The starting design is a 125-residue nanobody directed at a PAAR motif family protein from Pseudoalteromonas.

Target: MPAISVDGAITDVHAGFAPGTISASGPKFTVGGVPVLRVGDSVSDHVYIPDPKVKHSGMVVAAGASSFTIGGKAVARLGDPTNCGAKIAIGVGSFTVGG

Starting nanobody: QVQLQESGGGLVQAGGSLRLSCAASGRTFFVYAMGWFRKAPGKEREFVAAIDLIDGTTYYADSVKGRFAFSRDNAKNTVYLQMNSLKPEDTAVYYCVAMALIRLPSGRFKPENYWGQGTQVTVSS

The predicted pose of the binder on its target:
């Protein structure tokens, strides 16, 4: 079961693009005092390493745990995808979510 | 802060070879990639090569593919650029770059690039 992810998490390097950072936008549910991430949360602008004029902008968490929703949006976890082909690279290992 | 020390530049005849080194030291939070860029007089700084430090994938500019090879020695925090079949148009100052994520006091990450001082490569005809 993947670990839940929280505000300030990063993506992996994906197809030559630098990691993005992910911001929680949702309700006050927290783990370790930090708001959890959900589907639709924003990924910061991040550049293509060989050519920084090329960037991913306006990217979001694309999928999460169907078994755990907050405000109608699935909670995001370590390994869950973004719409730019990245995966979330950080989670809170003490709190795991199936589904 | 990451500090980078380049070496291995010099003067070489066309068709020759050089090996650039870039040793990283100092405090880092998370370096996810390292690379080489070059600057020739009258031209913009251009990408040469990079390596993803997580999975080892290498990237090359089209102008150097097949001639330059990137490698690393993780035990020494050092990356290398082997430059073969050198041409006069490869003449430039070559800069090493470390691409990092810096943890801010808020707990969030910010991307930050750290550049070396540069090493001159001169290829004579």
């Amino acid at each position: 079961m993947p670990a839940i992810s929280v505000d300030g998490a990063i993506t992996d390097v994906h197809a030559g693009f630098a990691p993005g950072t992910i911001s929680a936008s949702g309700p006050k549910f927290t783990v370790g005092g930090v708001p959890v991430l959900r589907v639709g949360d924003s990924v910061s602008d991040h550049v293509y390493i060989p050519d920084p004029k090329v960037k991913h902008s306006g990217m979001v968490v694309a999928a999460g745990a169907s078994s755990f929703t907050i405000g109608g949006k699935a909670v995001a976890r370590l390994g869950d995808p973004t719409n730019c082909g990245a995966k979330i690279a950080i989670g809170v290992g003490s709190f795991t979510v199936g589904g | 802060q990451v500090q980078l020390q380049e070496s291995g530049g010099g003067l070489v005849q066309a068709g020759g070879s050089l090996r650039l080194s870039c040793a990283a030291s100092g405090r880092t939070f998370f370096v996810y990639a390292m690379g080489w860029f070059r600057k020739a007089p009258g031209k913009e700084r251009e990408f040469v090569a990079a390596i993803d430090l997580i999975d080892g994938t290498t990237y090359y500019a089209d102008s150097v593919k097949g001639r330059f090879a990137f490698s690393r020695d993780n035990a020494k925090n050092t990356v290398y650029l082997q430059m073969n079949s050198l041409k006069p148009e490869d003449t430039a100052v070559y800069y090493c770059v470390a691409m990092a994520l810096i943890r801010l006091p808020s707990g969030r990450f910010k991307p930050e690039n750290y550049w070396g001082q540069g090493t001159q490569v001169t290829v004579s005809s």

Numbering runs sequentially along each chain. All structures and binding effects here are computed estimates that await experimental confirmation.

The nanobody sits against the target's loops. Its Y32 in CDR1 lies against target V13, A18 and P19, while D52 and Y59 in CDR2 and framework F47 together reach target V13, G16 and P50. From CDR3, M99 meets target I49, L101 and F109 flank target I10, and R108 forms a salt bridge with target D7.

Each trial mutates the incumbent, the best nanobody so far, and is compared with it.

## Trial 1: position 32

Problem: Briefly, what does Y32V in CDR1 do to predicted binding?

Solution: It impairs it severely. Tyrosine spans target V13, A18 and P19, and with valine the nanobody has no reliable placement. Valine is probably too short to cover this nonpolar patch.

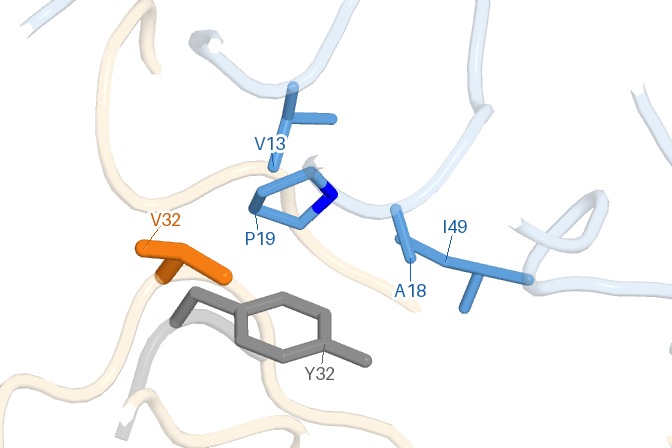
Y32V beside target V13, A18, P19 and I49, with the old side chain gray, the new one orange and target residues blue. These views use one predicted model apiece and draw its polar contacts as dashes; the text follows the consensus of the predictions, so the two can differ.

## Trial 2: position 101

Problem: Should we expect L101M in CDR3 to boost binding?

Solution: Yes, a boost is predicted, and this becomes the incumbent. Both nonpolar side chains rest against target I10 and P19, so the contacts alone do not explain the gain.

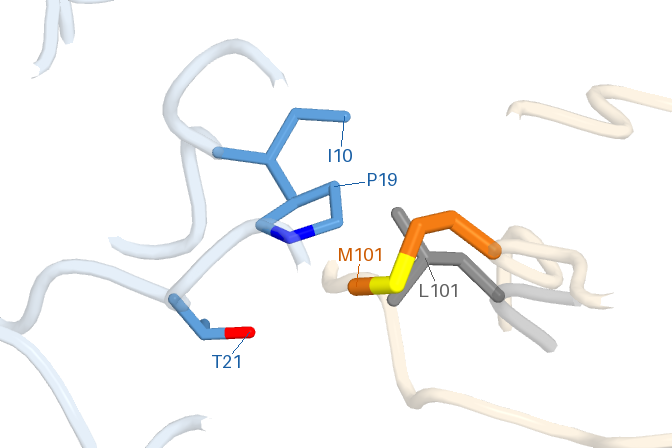
L101M with target I10, P19 and T21.

## Trial 3: positions 50 and 107

Problem: Would skipping A50L in CDR2 with G107S in CDR3 mean missing a better binder?

Solution: No, predicted binding declines. Leucine presses against target I49, which alanine only grazes, while serine, like glycine, just brushes target G8. Added contact does not guarantee improvement, and either mutation could be responsible.

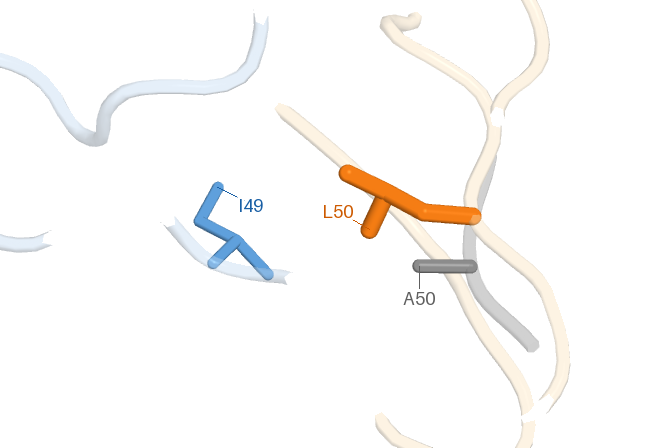
A50L with target I49.

## Trial 4: positions 32 and 107

Problem: True or false: Y32V with G107N binds about as well as the incumbent.

Solution: False; it is predicted to bind far worse, with no dependable pose. The incumbent's Y32 also reaches target I49, whereas G107 only skims target G8. Y32V was damaging alone, so this says little about asparagine.

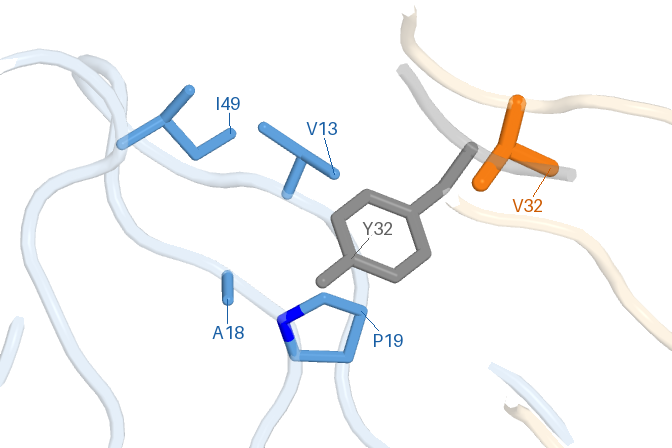
Y32V, laid onto the earlier design's pose, with target V13, A18, P19 and I49.

## Trial 5: positions 32 and 50

Problem: How do Y32Q and A50W together affect predicted binding?

Solution: They weaken it greatly, and the model cannot settle on a pose. Polar glutamine may suit tyrosine's nonpolar patch poorly, or tryptophan may crowd target I49.

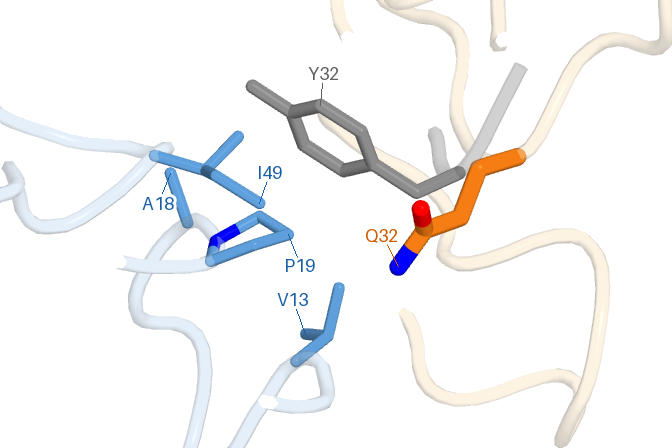
Y32Q, laid onto the earlier design's pose, with target V13, A18, P19 and I49.

## Trial 6: positions 99 and 108

Problem: Is a boost likely from M99L with R108Y, both in CDR3?

Solution: No, expect a steep decline. Leucine preserves methionine's contact with target I49. Tyrosine hydrogen-bonds to target D7 but gives up arginine's salt bridge there and its hydrogen bond to target S23. The lost charge is a plausible cause, though not isolated.

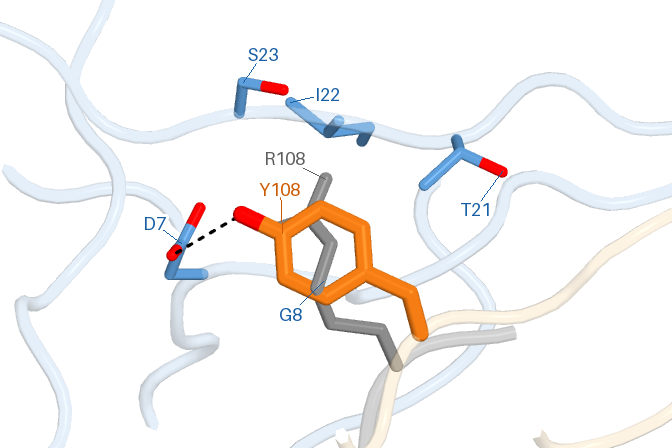
R108Y with target D7, G8, T21, I22 and S23.

## Trial 7: positions 59 and 108

Problem: If we drop Y59H in CDR2 with R108Y, do we overlook a better binder?

Solution: No, computed binding falls sharply. Histidine loses Y59's hydrogen bond to the target G16 backbone and its contact with target P50. Y108 again forfeits the salt bridge, and its presence in both declines strengthens the suspicion against it.

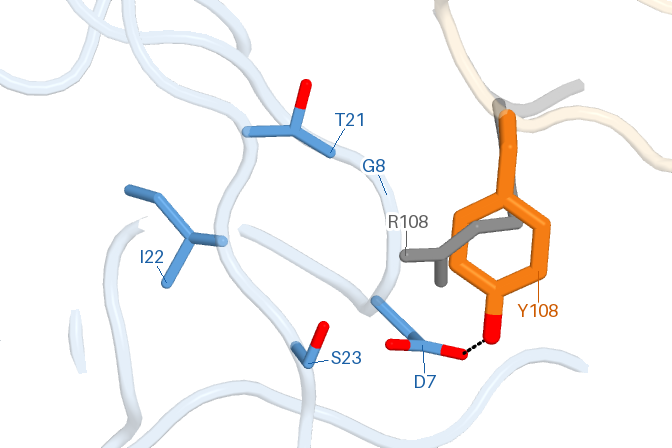
R108Y near target D7, G8, T21, I22 and S23.

## Trial 8: position 99

Problem: The M99Y variant and the incumbent bind about equally. True or false?

Solution: False; the variant is predicted to bind worse. The aromatic ring meets target I49 as flexible methionine does, leaving no clear explanation in the contacts.

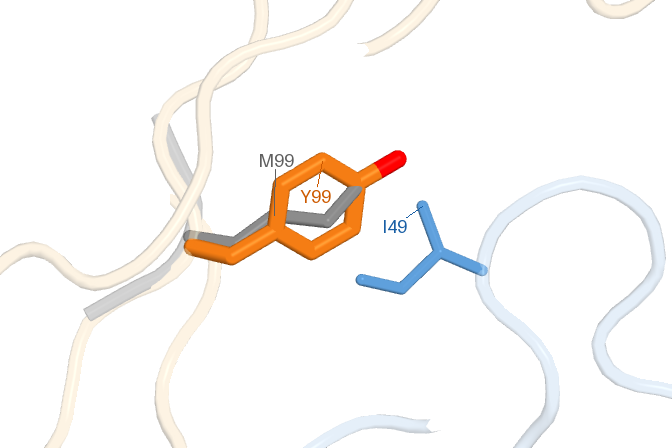
M99Y with target I49.

## Trial 9: position 102

Problem: Briefly, what does I102V in CDR3 mean for binding?

Solution: Essentially no effect is predicted, and the incumbent stays. Neither residue touches the target consistently, which probably makes the missing methyl group unimportant.

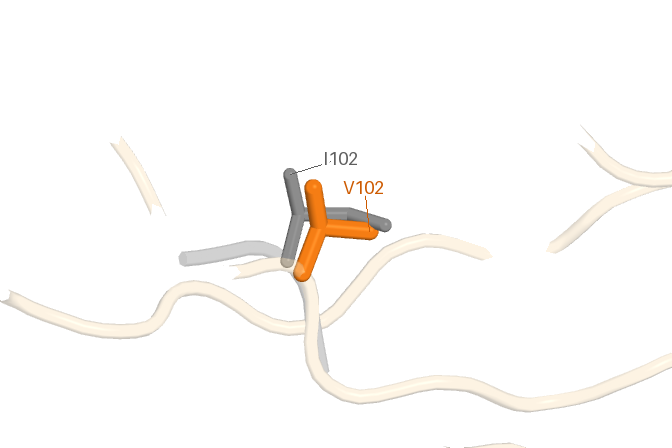
I102V, with no target residue close enough to draw.

## Trial 10: position 32

Problem: Should we expect Y32L to strengthen binding?

Solution: No, expect a large decline, with the pose left uncertain. Leucine is hydrophobic and longer than valine, yet cannot replace tyrosine across target V13, A18, P19 and I49. The broad ring appears to matter.

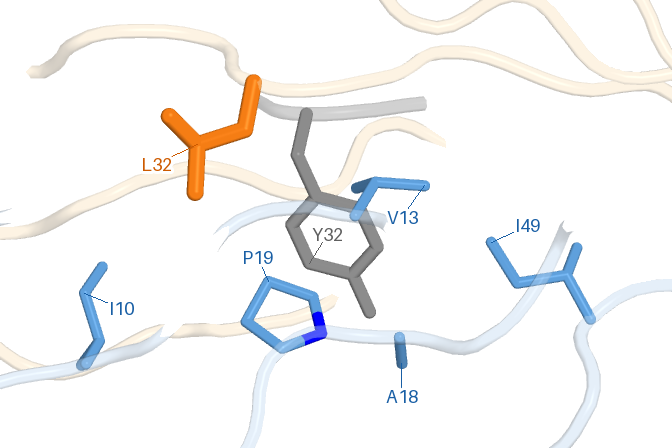
Y32L with target I10, V13, A18, P19 and I49.

## Trial 11: position 101

Problem: Would leaving out M101D cost us a better binder?

Solution: No, modelled binding is far worse, and no trustworthy pose emerges. Aspartate probably pays heavily for shedding water beside nonpolar target I10 and P19, where methionine rests.

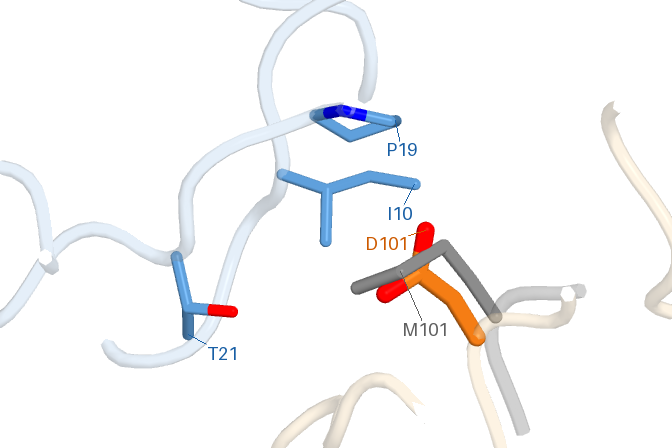
M101D with target I10, P19 and T21.

## Trial 12: position 30

Problem: True or false: F30V in CDR1 leaves binding about unchanged.

Solution: True, as predicted by the model, so the incumbent stands. The incumbent's F30 touches target I10 and valine makes no lasting contact, suggesting that this interaction is dispensable.

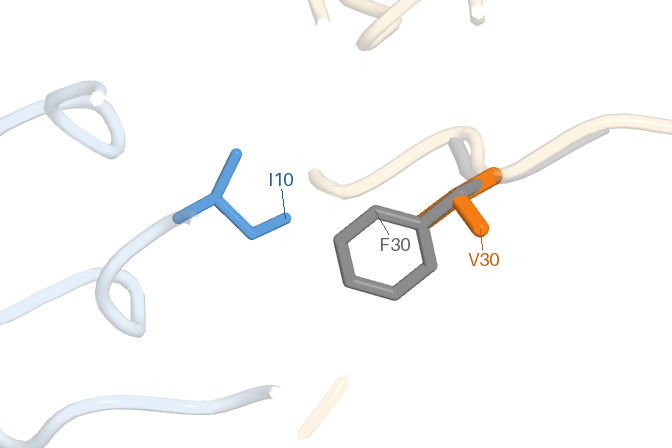
F30V with target I10.

## Trial 13: positions 33 and 107

Problem: What does A33G in CDR1 with G107Y do to predicted binding?

Solution: It impairs it greatly. Glycine loses alanine's faint contact with target I49, while tyrosine only brushes target D7, G8 and V34. Nanobody R108 loses its hydrogen bond to target S23, perhaps disturbed by its bulky new neighbor, though either mutation could contribute.

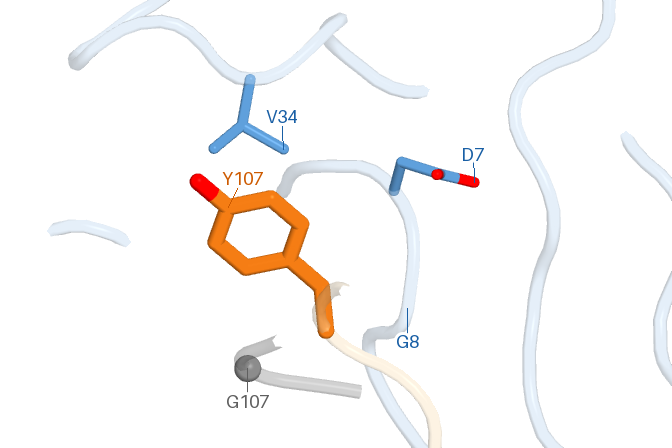
G107Y with target D7, G8 and V34.

## Trial 14: positions 31 and 101

Problem: Should we expect a boost from V31T in CDR1 with M101V?

Solution: Yes, a large one is predicted, making this the incumbent. Position 31 has no stable target contact either way. Valine keeps methionine's contact with target I10 but releases P19, which nanobody P111 now meets. Nanobody F29 reaches target I90, and F109 gains a backbone-to-backbone hydrogen bond with target G8. Meanwhile, nanobody D52 leaves target V13, and Y59 leaves target G16. Smaller valine may let CDR3 settle differently, but neither mutation is tested alone.

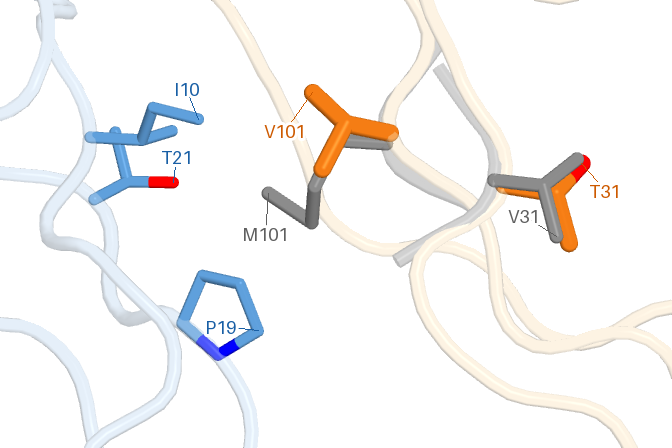
M101V and V31T with target I10, P19 and T21.

## Trial 15: positions 33 and 109

Problem: Would setting aside A33H with F109Y in CDR3 mean missing a better binder?

Solution: No, predicted binding drops steeply. Tyrosine retains phenylalanine's contacts with target I10 and I90 and its backbone hydrogen bonds. Histidine leans more firmly than alanine on target I49, while nanobody Y32 loses I49 and F30 loses target I10. CDR1 may be crowded, but the added hydroxyl cannot be ruled out.

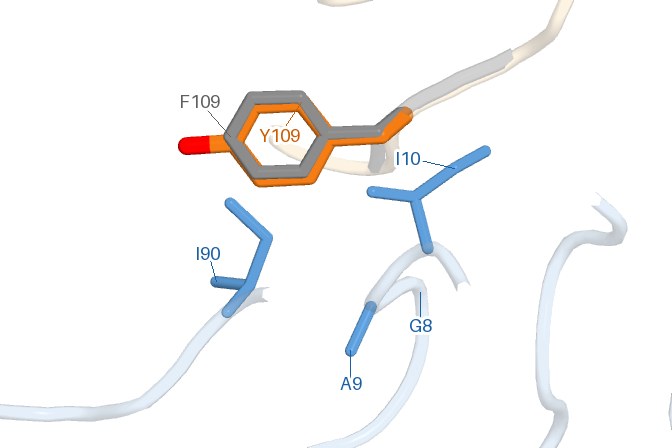
F109Y with target G8, A9, I10 and I90.

## Trial 16: positions 108 and 111

Problem: R108K with P111L, both in CDR3, binds about like the incumbent. True or false?

Solution: False; computed binding is far worse. Lysine keeps the salt bridge to target D7 but loses the hydrogen bond to S23. Leucine still touches target P19, while nanobody F109 loses its backbone hydrogen bond to target T21. Arginine's branched tip, proline's rigidity or both may be needed.

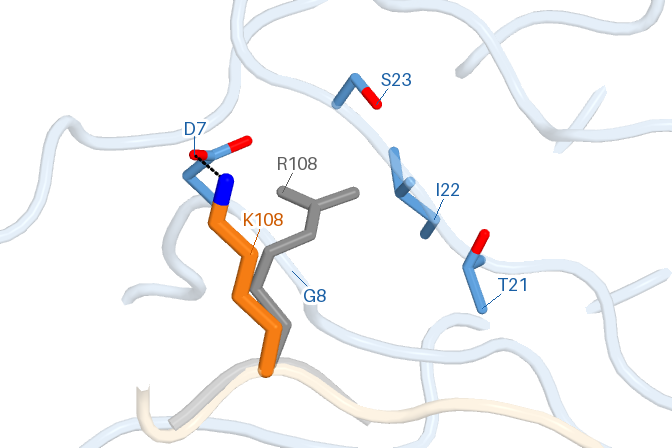
R108K with target D7, G8, T21, I22 and S23.

## Trial 17: position 109

Problem: Briefly, how does F109H affect binding?

Solution: Little change is predicted, and the incumbent remains. Histidine keeps the backbone hydrogen bonds to target G8 and T21 and the contact with I90. An added hydrogen bond to the G8 backbone may offset its lost contact with target I10.

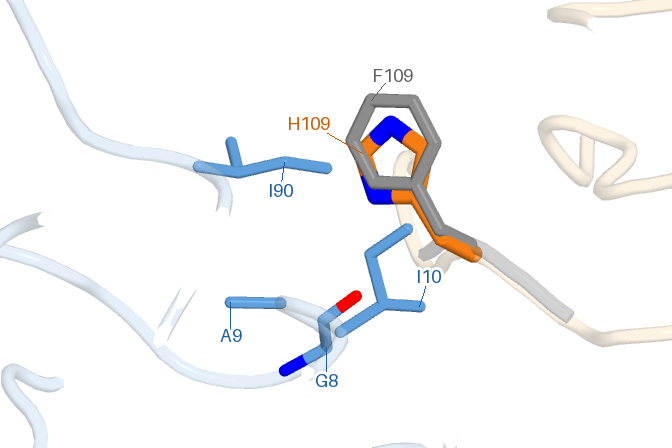
F109H with target G8, A9, I10 and I90.

## Trial 18: positions 30 and 99

Problem: Is F30I with M99Y likely to boost binding?

Solution: Yes, a boost is predicted, and the pair is kept. Isoleucine gives up target I10, and tyrosine keeps methionine's contact with target I49. Nanobody Y32 loses I49, while framework F37 gains target P52. M99Y alone hurt an earlier incumbent, so its effect may depend on its surroundings, or F30I may supply the gain.

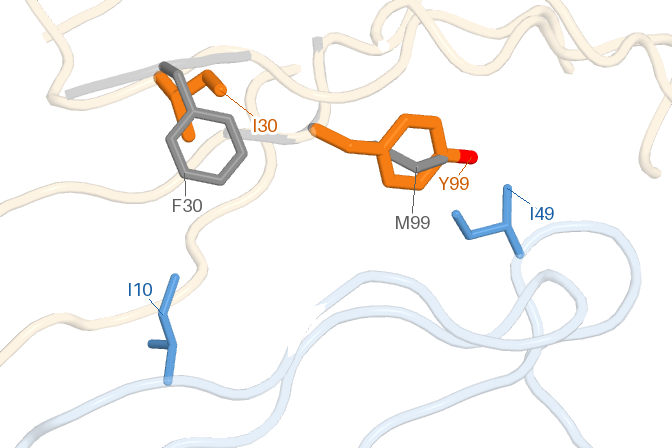
M99Y and F30I with target I10 and I49.

## What the target wants

The best design overall comes from trial 18 and carries F30I, V31T, M99Y and L101V relative to the start. It is predicted to bind far better than the starting nanobody, with a confidently modelled interface.

Final nanobody: QVQLQESGGGLVQAGGSLRLSCAASGRTFITYAMGWFRKAPGKEREFVAAIDLIDGTTYYADSVKGRFAFSRDNAKNTVYLQMNSLKPEDTAVYYCVAYAVIRLPSGRFKPENYWGQGTQVTVSS

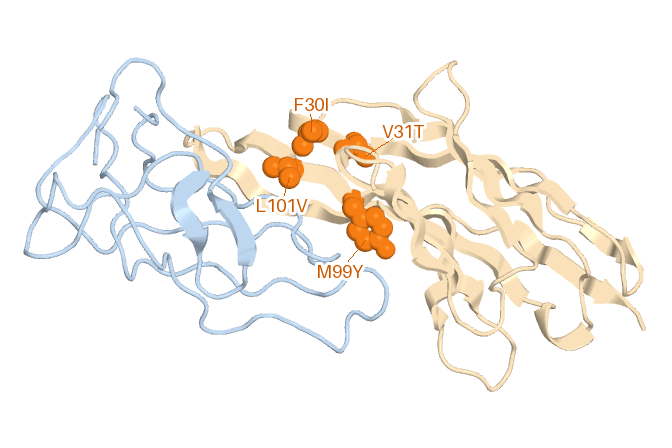
The final complex, with the target pale blue, the binder pale orange and side chains that differ from the start as orange spheres.

The predictions favor a broad ring at nanobody position 32, covering target V13, A18 and P19, and arginine at 108, engaging target D7 and S23. They favor a nonpolar residue at 101 against target I10, with valine in the best design. At 109, phenylalanine or histidine meets target I90 while the backbone bonds to target G8 and T21.

Around this core, nanobody Y99 meets target I49, P111 meets P19 and F29 meets I90. Nanobody F37, F47 and Y59 cover the target's P50 and P52, and framework E44 forms a salt bridge with target K53. Positions 30 and 102 tolerate valine.

The predictions argue against shrinking Y32 or placing aspartate at 101. On less certain evidence, from paired mutations, they also discourage replacing R108, Y59 or P111 and enlarging A33, A50 or G107.